Researcher: The target is a HIT family protein: MSGAPCVFCRIVEGTEPSQPVYEDAHTIAFLNVAQATKGHTLVVPRRHHRDLTEIPPEEAAHVMRATVEVAGRLTRALRAPGINLWHASGETAWQSVFHFHIHVVPRYATADLTPPWTEYALPLASLRGLAEEIRSGA

The starting design is an 85-residue minibinder: MRFDAEINGFKYYVELKPQESFIGNIRLLRAALYHEGEEEPEAAKNFLVDKIGLLEEFAKNPGLFGEFAKALYEKREEIKKEFLN

The two are predicted to dock like this:
Amino acid sequence: MSGAPCVFCRIVEGTEPSQPVYEDAHTIAFLNVAQATKGHTLVVPRRHHRDLTEIPPEEAAHVMRATVEVAGRLTRALRAPGINLWHASGETAWQSVFHFHIHVVPRYATADLTPPWTEYALPLASLRGLAEEIRSGA
Amino acid sequence: MRFDAEINGFKYYVELKPQESFIGNIRLLRAALYHEGEEEPEAAKNFLVDKIGLLEEFAKNPGLFGEFAKALYEKREEIKKEFLN
């Protein structure tokens, strides 16, 4: 357990300010300083893993279990009819801190967030080809 | 654009790069905060250059996030000159 430069590791250790809302043996959850909606919360493993490609599946499962609990608390406490989950791995996806985390974003109205993407269509043959490529790991 | 910052007695530098815009022509920047000698940033923030004023509010927060926002806000005129021109 280093006093590593990672700001989330310092939050886990109690040496960086935070507003925790959930803790267990494997995870901690705390409010995001930059709220997208009221109650925007980050769920973080206590152990440092950079992103989704590096976190062991068992630890990711612990984080997801905690995410379910956090979402329930937010829904009950803030009367949020909806929840979005957000995750970013890598700079291209806008990852802000390189310690794995899941955003839990309570929703109160359909217009309180703007969709993050523009959709497009692919022909069925293209979808089939893409699916096969993904299954093969190419 | 790059500038030095000292936070809680530790030496950092900030690197700013323009990013592709997701909202048409509004310039999106990524600011990344590095410890001296590290290849991976400790924190990064994507923000719209038009909304740089919000960093003043974030700078009121304690800890690294607040200090990072403060460093960016204090450089706001230089940042605007670099990335709005």

How does it sit?

Modeller: Binder Ala44, on the fourth strand, pairs backbones with target Ser96. The binder's Arg30, Glu40 and Glu42 form salt bridges with the target's Glu91, Arg50 and Arg10, respectively, while its loops and helices rest against target loops. Every structure and effect on binding here is computed, not measured.

Researcher: Take R30G+E42A. Besides their salt bridges, binder Arg30 and Glu42 hydrogen-bond to the target backbone at Gln95 and Val7. Would you estimate that this strengthens, weakens or preserves binding?

Modeller: Weakens, by this estimate. No reliable pose emerges, plausibly because both charged anchors are gone.

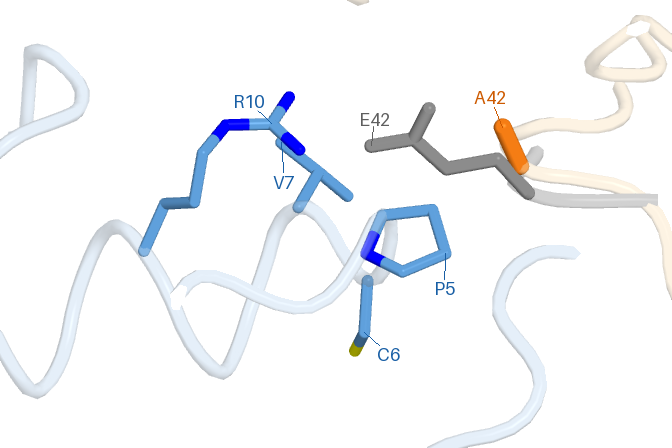
E42A overlaid on the earlier pose near target Val7 and Arg10, with the old side chain gray, the new orange and target residues blue. In every panel, a dashed line is a polar contact in that particular model; some don't hold up in repeat predictions, and the text doesn't count them.

Researcher: Binder Glu40 touches target Arg50 and Phe98, and binder Pro62 meets target Pro17. How does E40K+P62V, both in loops, change binding?

Modeller: It erodes predicted binding and leaves the placement uncertain. Lysine may repel target Arg50, though losing the rigid proline could also matter.

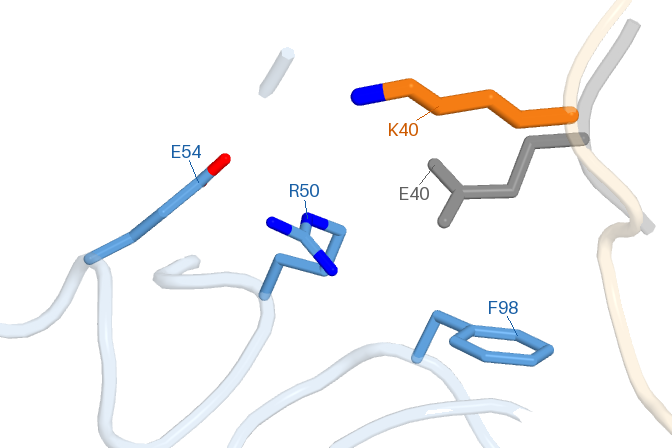
E40K beside target Arg50, Glu54 and Phe98.

Researcher: So if I introduce E40A alone, removing that partner of target Arg50, does binding go down?

Modeller: Yes, it is predicted to drop, with no dependable pose. This suggests the glutamate itself is useful, since even a neutral replacement costs something.

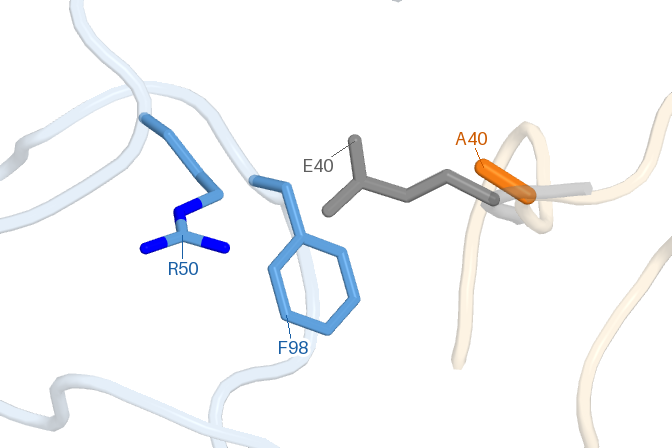
E40A beside target Arg50 and Phe98.

Researcher: Binder loop residue Phe22 lies against target Trp94, and strand residue Lys45 grazes target Ala34. Does F22H+K45S help or hurt?

Modeller: Hurts, in the prediction. The docking is unresolved; the more polar histidine may suit the tryptophan less, but neither edit is isolated.

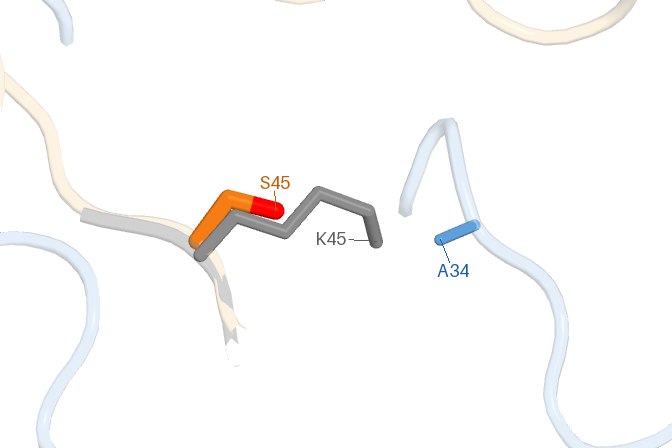
K45S overlaid on the earlier pose near target Ala34.

Researcher: Binder Asn8, in a loop, and Ala32, on the third strand, have no lasting target contacts. Does N8R+A32K reduce binding?

Modeller: No, it greatly increases predicted binding, and this candidate becomes the baseline. Arg8 forms a salt bridge with target Glu16, despite target Arg10 nearby, and Lys32 forms one with target Glu91. Binder Arg30 also gains contact with target Trp94. Pairing with the target's acids probably helps, though each edit's share is unknown.

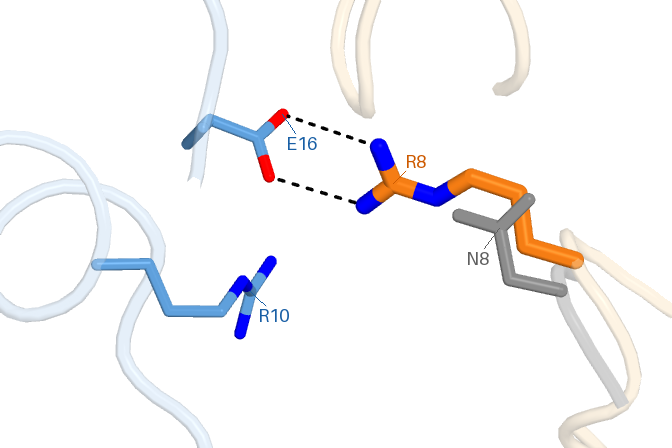
N8R beside target Arg10 and Glu16.

Researcher: Binder loop residue Leu28 contacts target Trp94, and Phe58, in the first helix, contacts target Ala34. What is your estimate for L28Y+F58M?

Modeller: Weaker binding, by this estimate. Met58 keeps its contact, but Tyr28 only skims the tryptophan. Binder Asn61 gains a contact with target Val33, while binder Glu40 and Glu42 lose some packing, suggesting a looser fit overall.

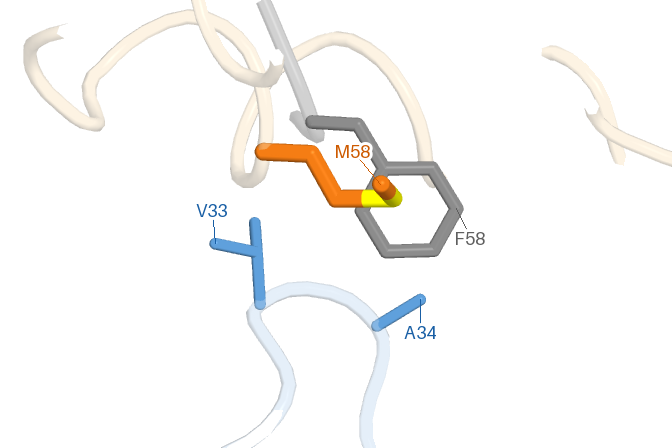
F58M beside target Val33 and Ala34.

Researcher: Binder Glu42 engages target Pro5, Cys6, Val7 and Arg10, while Pro62 rests on target Pro17. What does E42K+P62S do?

Modeller: It sharply erodes computed binding, and no trustworthy pose remains. Lysine facing target Arg10 would turn attraction into repulsion, and serine may loosen the loop.

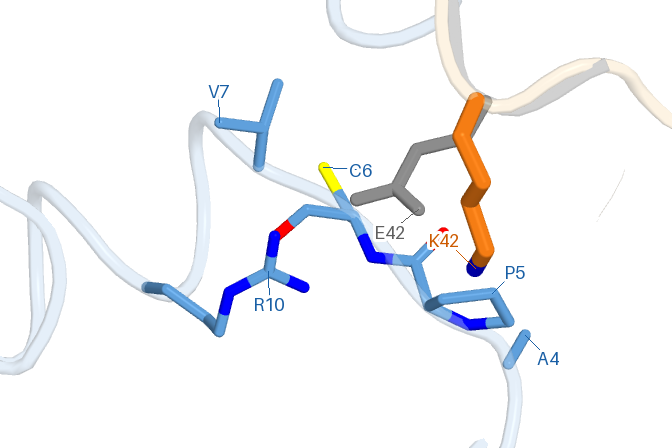
E42K overlaid on the earlier pose near target Pro5, Cys6, Val7 and Arg10.

Researcher: Binder Arg30 reaches from the third strand to target Glu91, Trp94 and Gln95. With R30I, does binding go down?

Modeller: Yes, it drops steeply in the prediction, without a clear pose. Isoleucine can supply neither the salt bridge nor the side-chain hydrogen bond, which likely explains the loss.

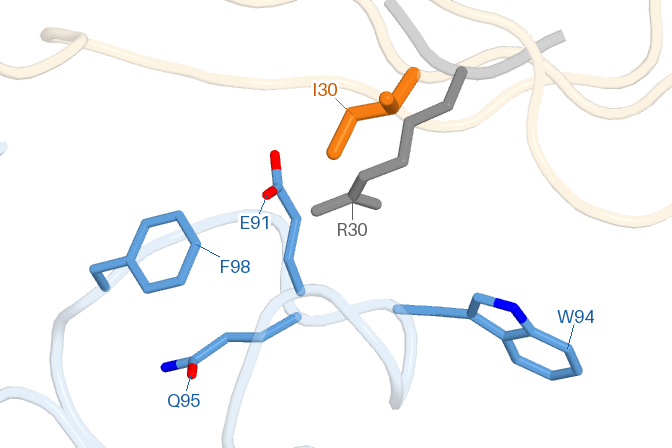
R30I beside target Glu91, Trp94, Gln95 and Phe98.

Researcher: Binder Asn46, on the fourth strand, leans on target Trp94. Does N46I help or hurt?

Modeller: Hurts badly, as modelled. Ile46 still meets the tryptophan and binder Asn61 gains target Val33, but binder Leu28 loses the tryptophan and Glu40 loses packing against target Arg50 and Phe98. The branched side chain may shift how the binder sits.

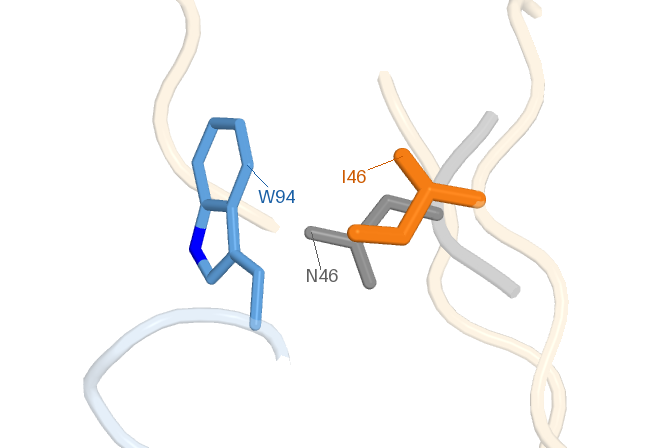
N46I beside target Trp94.

Researcher: Binder Ala44 sits against target Ser96, and loop residue Gly63 brushes target Glu16 and Pro17. Does A44Q+G63A reduce binding?

Modeller: Yes, predicted binding falls greatly, and the pose is uncertain. Glutamine may crowd the backbone pairing, or the loop may need glycine's flexibility.

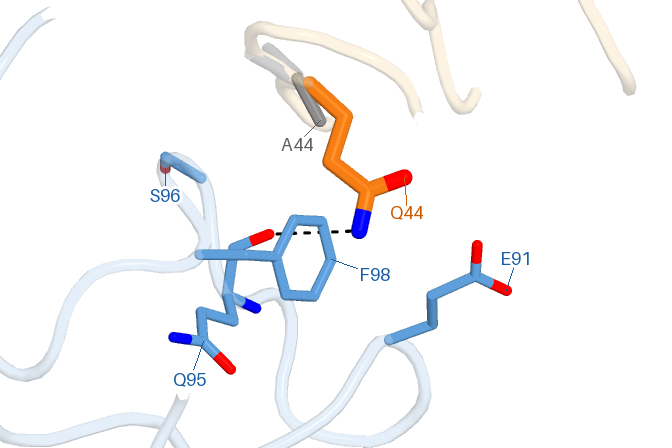
A44Q beside target Glu91, Gln95, Ser96 and Phe98.

Researcher: At those same contacts, would A44N+G63K strengthen, weaken or preserve binding?

Modeller: Weaken it greatly, by this estimate, again with no settled pose. Both candidates enlarge both residues, so crowding is plausible at either position.

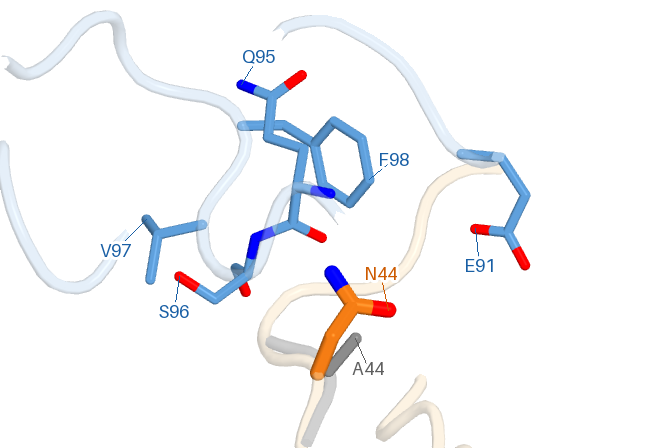
A44N overlaid on the earlier pose near target Gln95, Ser96 and Val97.

Researcher: Binder Arg8 pairs with target Glu16, and loop residue Glu38 touches target Pro5. How does R8N+E38D change binding?

Modeller: It erodes modelled binding. Asn8 has no stable contact, the shorter Asp38 only grazes target Ser2, and binder Glu40 and Glu42 lose packing. That looser packing could matter as much as the missing salt bridge, or more.

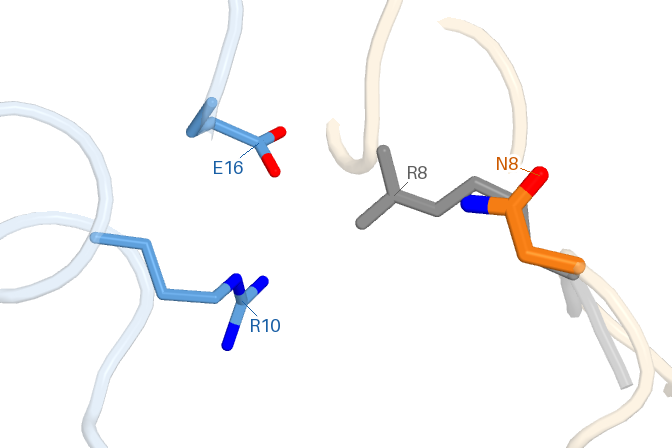
R8N beside target Arg10 and Glu16.

Researcher: Binder Ser21, in a loop, makes no consistent target contact. If I introduce S21A, does binding go down?

Modeller: No, predicted binding goes up, making this the baseline. Ala21 nestles against target Trp94, whose ring probably suits a methyl group better than a hydroxyl.

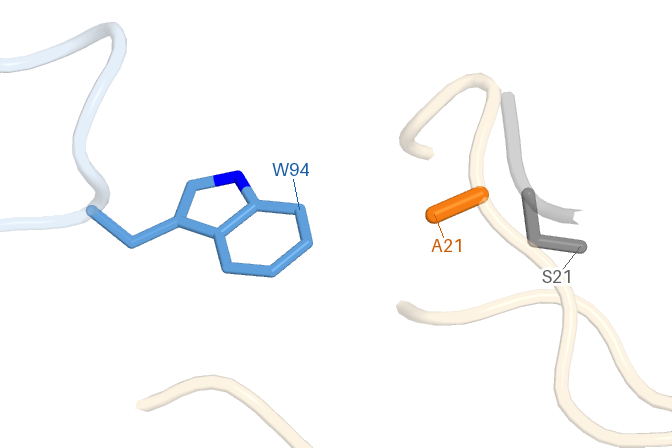
S21A beside target Trp94.

Researcher: Binder loop residue Pro41 rests on target Phe98. Does P41N help or hurt?

Modeller: Hurts severely in the calculation, leaving no convincing pose. Proline likely offers the ring a nonpolar surface while bracing the loop between the binder's two salt-bridging glutamates.

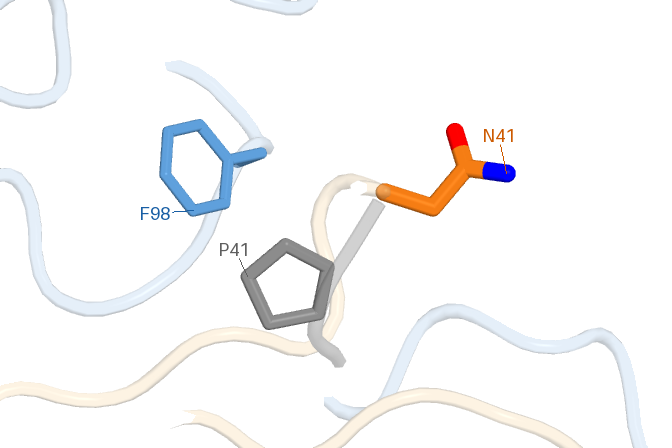
P41N overlaid on the earlier pose near target Phe98.

Researcher: Binder Arg8 lies by target Glu16 and Arg10, and Ala43, on the fourth strand, skims target Ser96. Does R8I+A43I reduce binding?

Modeller: No, it increases predicted binding and becomes the baseline. Ile8 has no persistent contact, and Ile43 only brushes target Val7 and Ser96. Binder Asn61 regains target Val33, while binder Arg30, Ala44 and Phe65 each lose a contact. These changes don't explain the gain, but the bridge to target Glu16 appears dispensable.

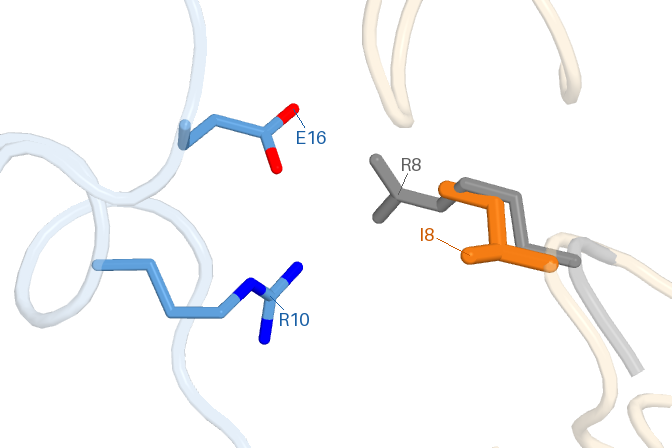
R8I beside target Arg10 and Glu16.

Researcher: Binder loop residue Gln19 hydrogen-bonds to target Trp94, and Pro41 meets target Phe98. Your best estimate for Q19W+P41D?

Modeller: Much weaker binding is expected, with the placement unresolved. Losing the proline again could suffice, though losing glutamine's hydrogen bond may contribute.

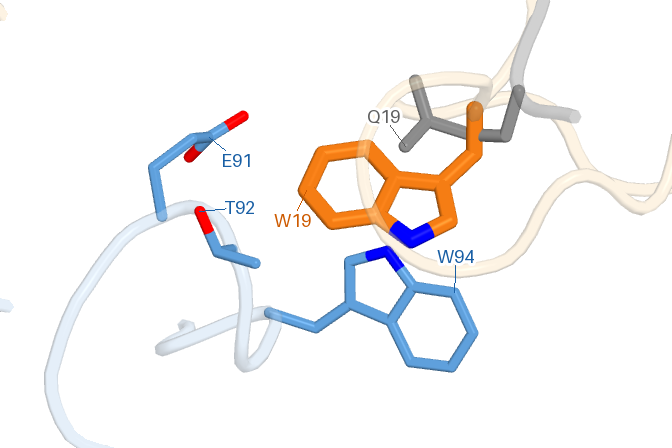
Q19W overlaid on the earlier pose near target Glu91, Thr92 and Trp94.

Researcher: Binder Leu28 touches target Trp94, and Glu42 pairs with target Arg10. How does L28S+E42R affect binding?

Modeller: It erodes predicted binding heavily, and no reliable pose appears. The new arginine probably repels the target's, while serine offers the tryptophan little nonpolar surface.

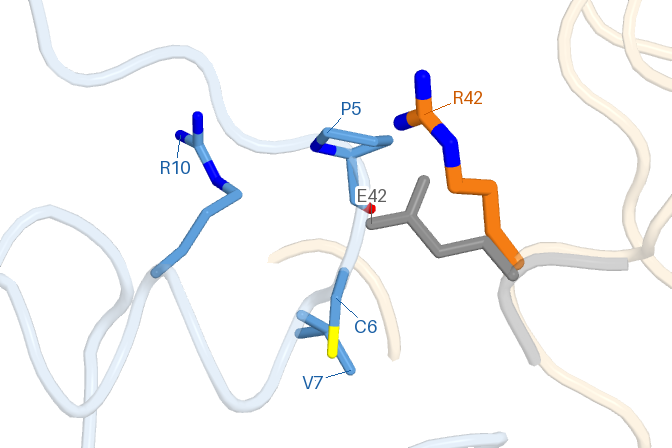
E42R beside target Pro5, Cys6, Val7 and Arg10.

Researcher: Binder Arg30 holds target Glu91, Trp94 and Gln95, and Pro62 meets target Pro17. With R30Y+P62I, does binding go down?

Modeller: Yes, computed binding drops sharply. Ile62 keeps its contact and Tyr30 touches target Glu91, but arginine's other interactions vanish, and binder Ala21 loses target Trp94. As with R30I, the missing salt bridge and hydrogen bond are likely causes.

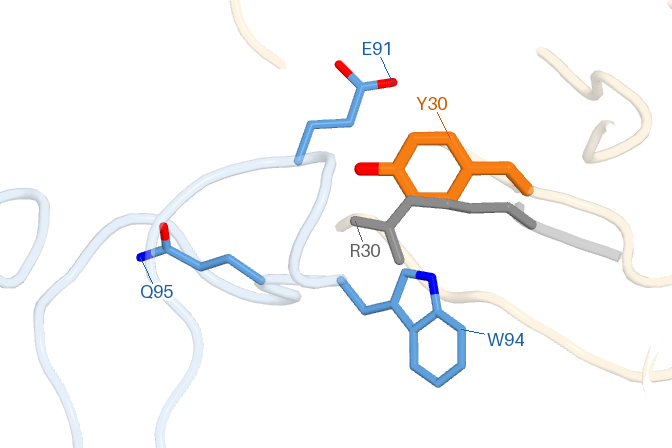
R30Y beside target Glu91, Trp94 and Gln95.

Researcher: Binder His35, on the third strand, lies against target Pro5. Does H35M help or hurt?

Modeller: Hurts, as predicted here. Met35 retains that contact, and binder Phe65 even gains target Val7, Phe8 and Val97, so the contacts don't account for the decline.

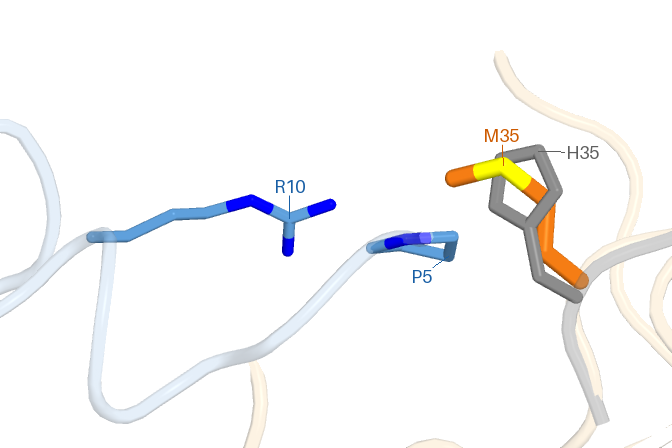
H35M beside target Pro5 and Arg10.

Researcher: Which candidate is best overall?

Modeller: The one carrying N8I+S21A+A32K+A43I relative to the start, with far better predicted binding: MRFDAEIIGFKYYVELKPQEAFIGNIRLLRAKLYHEGEEEPEIAKNFLVDKIGLLEEFAKNPGLFGEFAKALYEKREEIKKEFLN

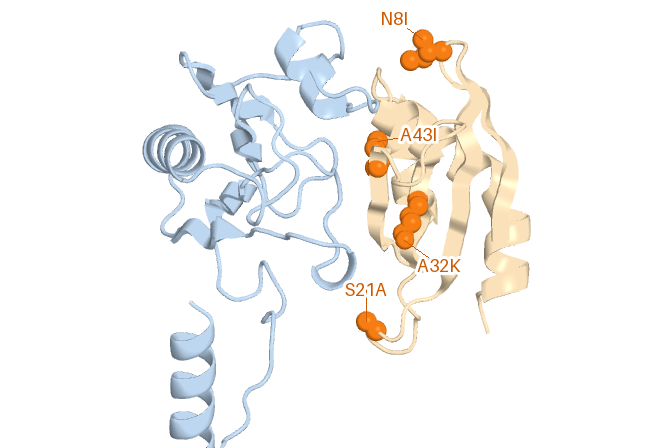
The final complex, with the target pale blue, the binder pale orange and side chains that differ from the start as orange spheres.

Researcher: What does this target want from a binder?

Modeller: The predictions favor matched charges: binder Arg30 and Lys32 at target Glu91, and binder Glu40 and Glu42 at target Arg50 and Arg10. Single edits support Arg30 and Glu40; the other two rest on paired edits.

They also favor a close fit around target rings. Binder Ala21, Leu28 and Asn46 surround target Trp94, binder Pro41 meets target Phe98, and binder His35 does better than methionine at target Pro5.

By these predictions, avoid removing or reversing the anchoring charges, or enlarging binder Ala44, at the backbone pairing, together with Gly63. Nor does hydrophobicity alone suffice: beside the same target tryptophan, a small alanine at binder position 21 is favored, while isoleucine at 46 is strongly disfavored.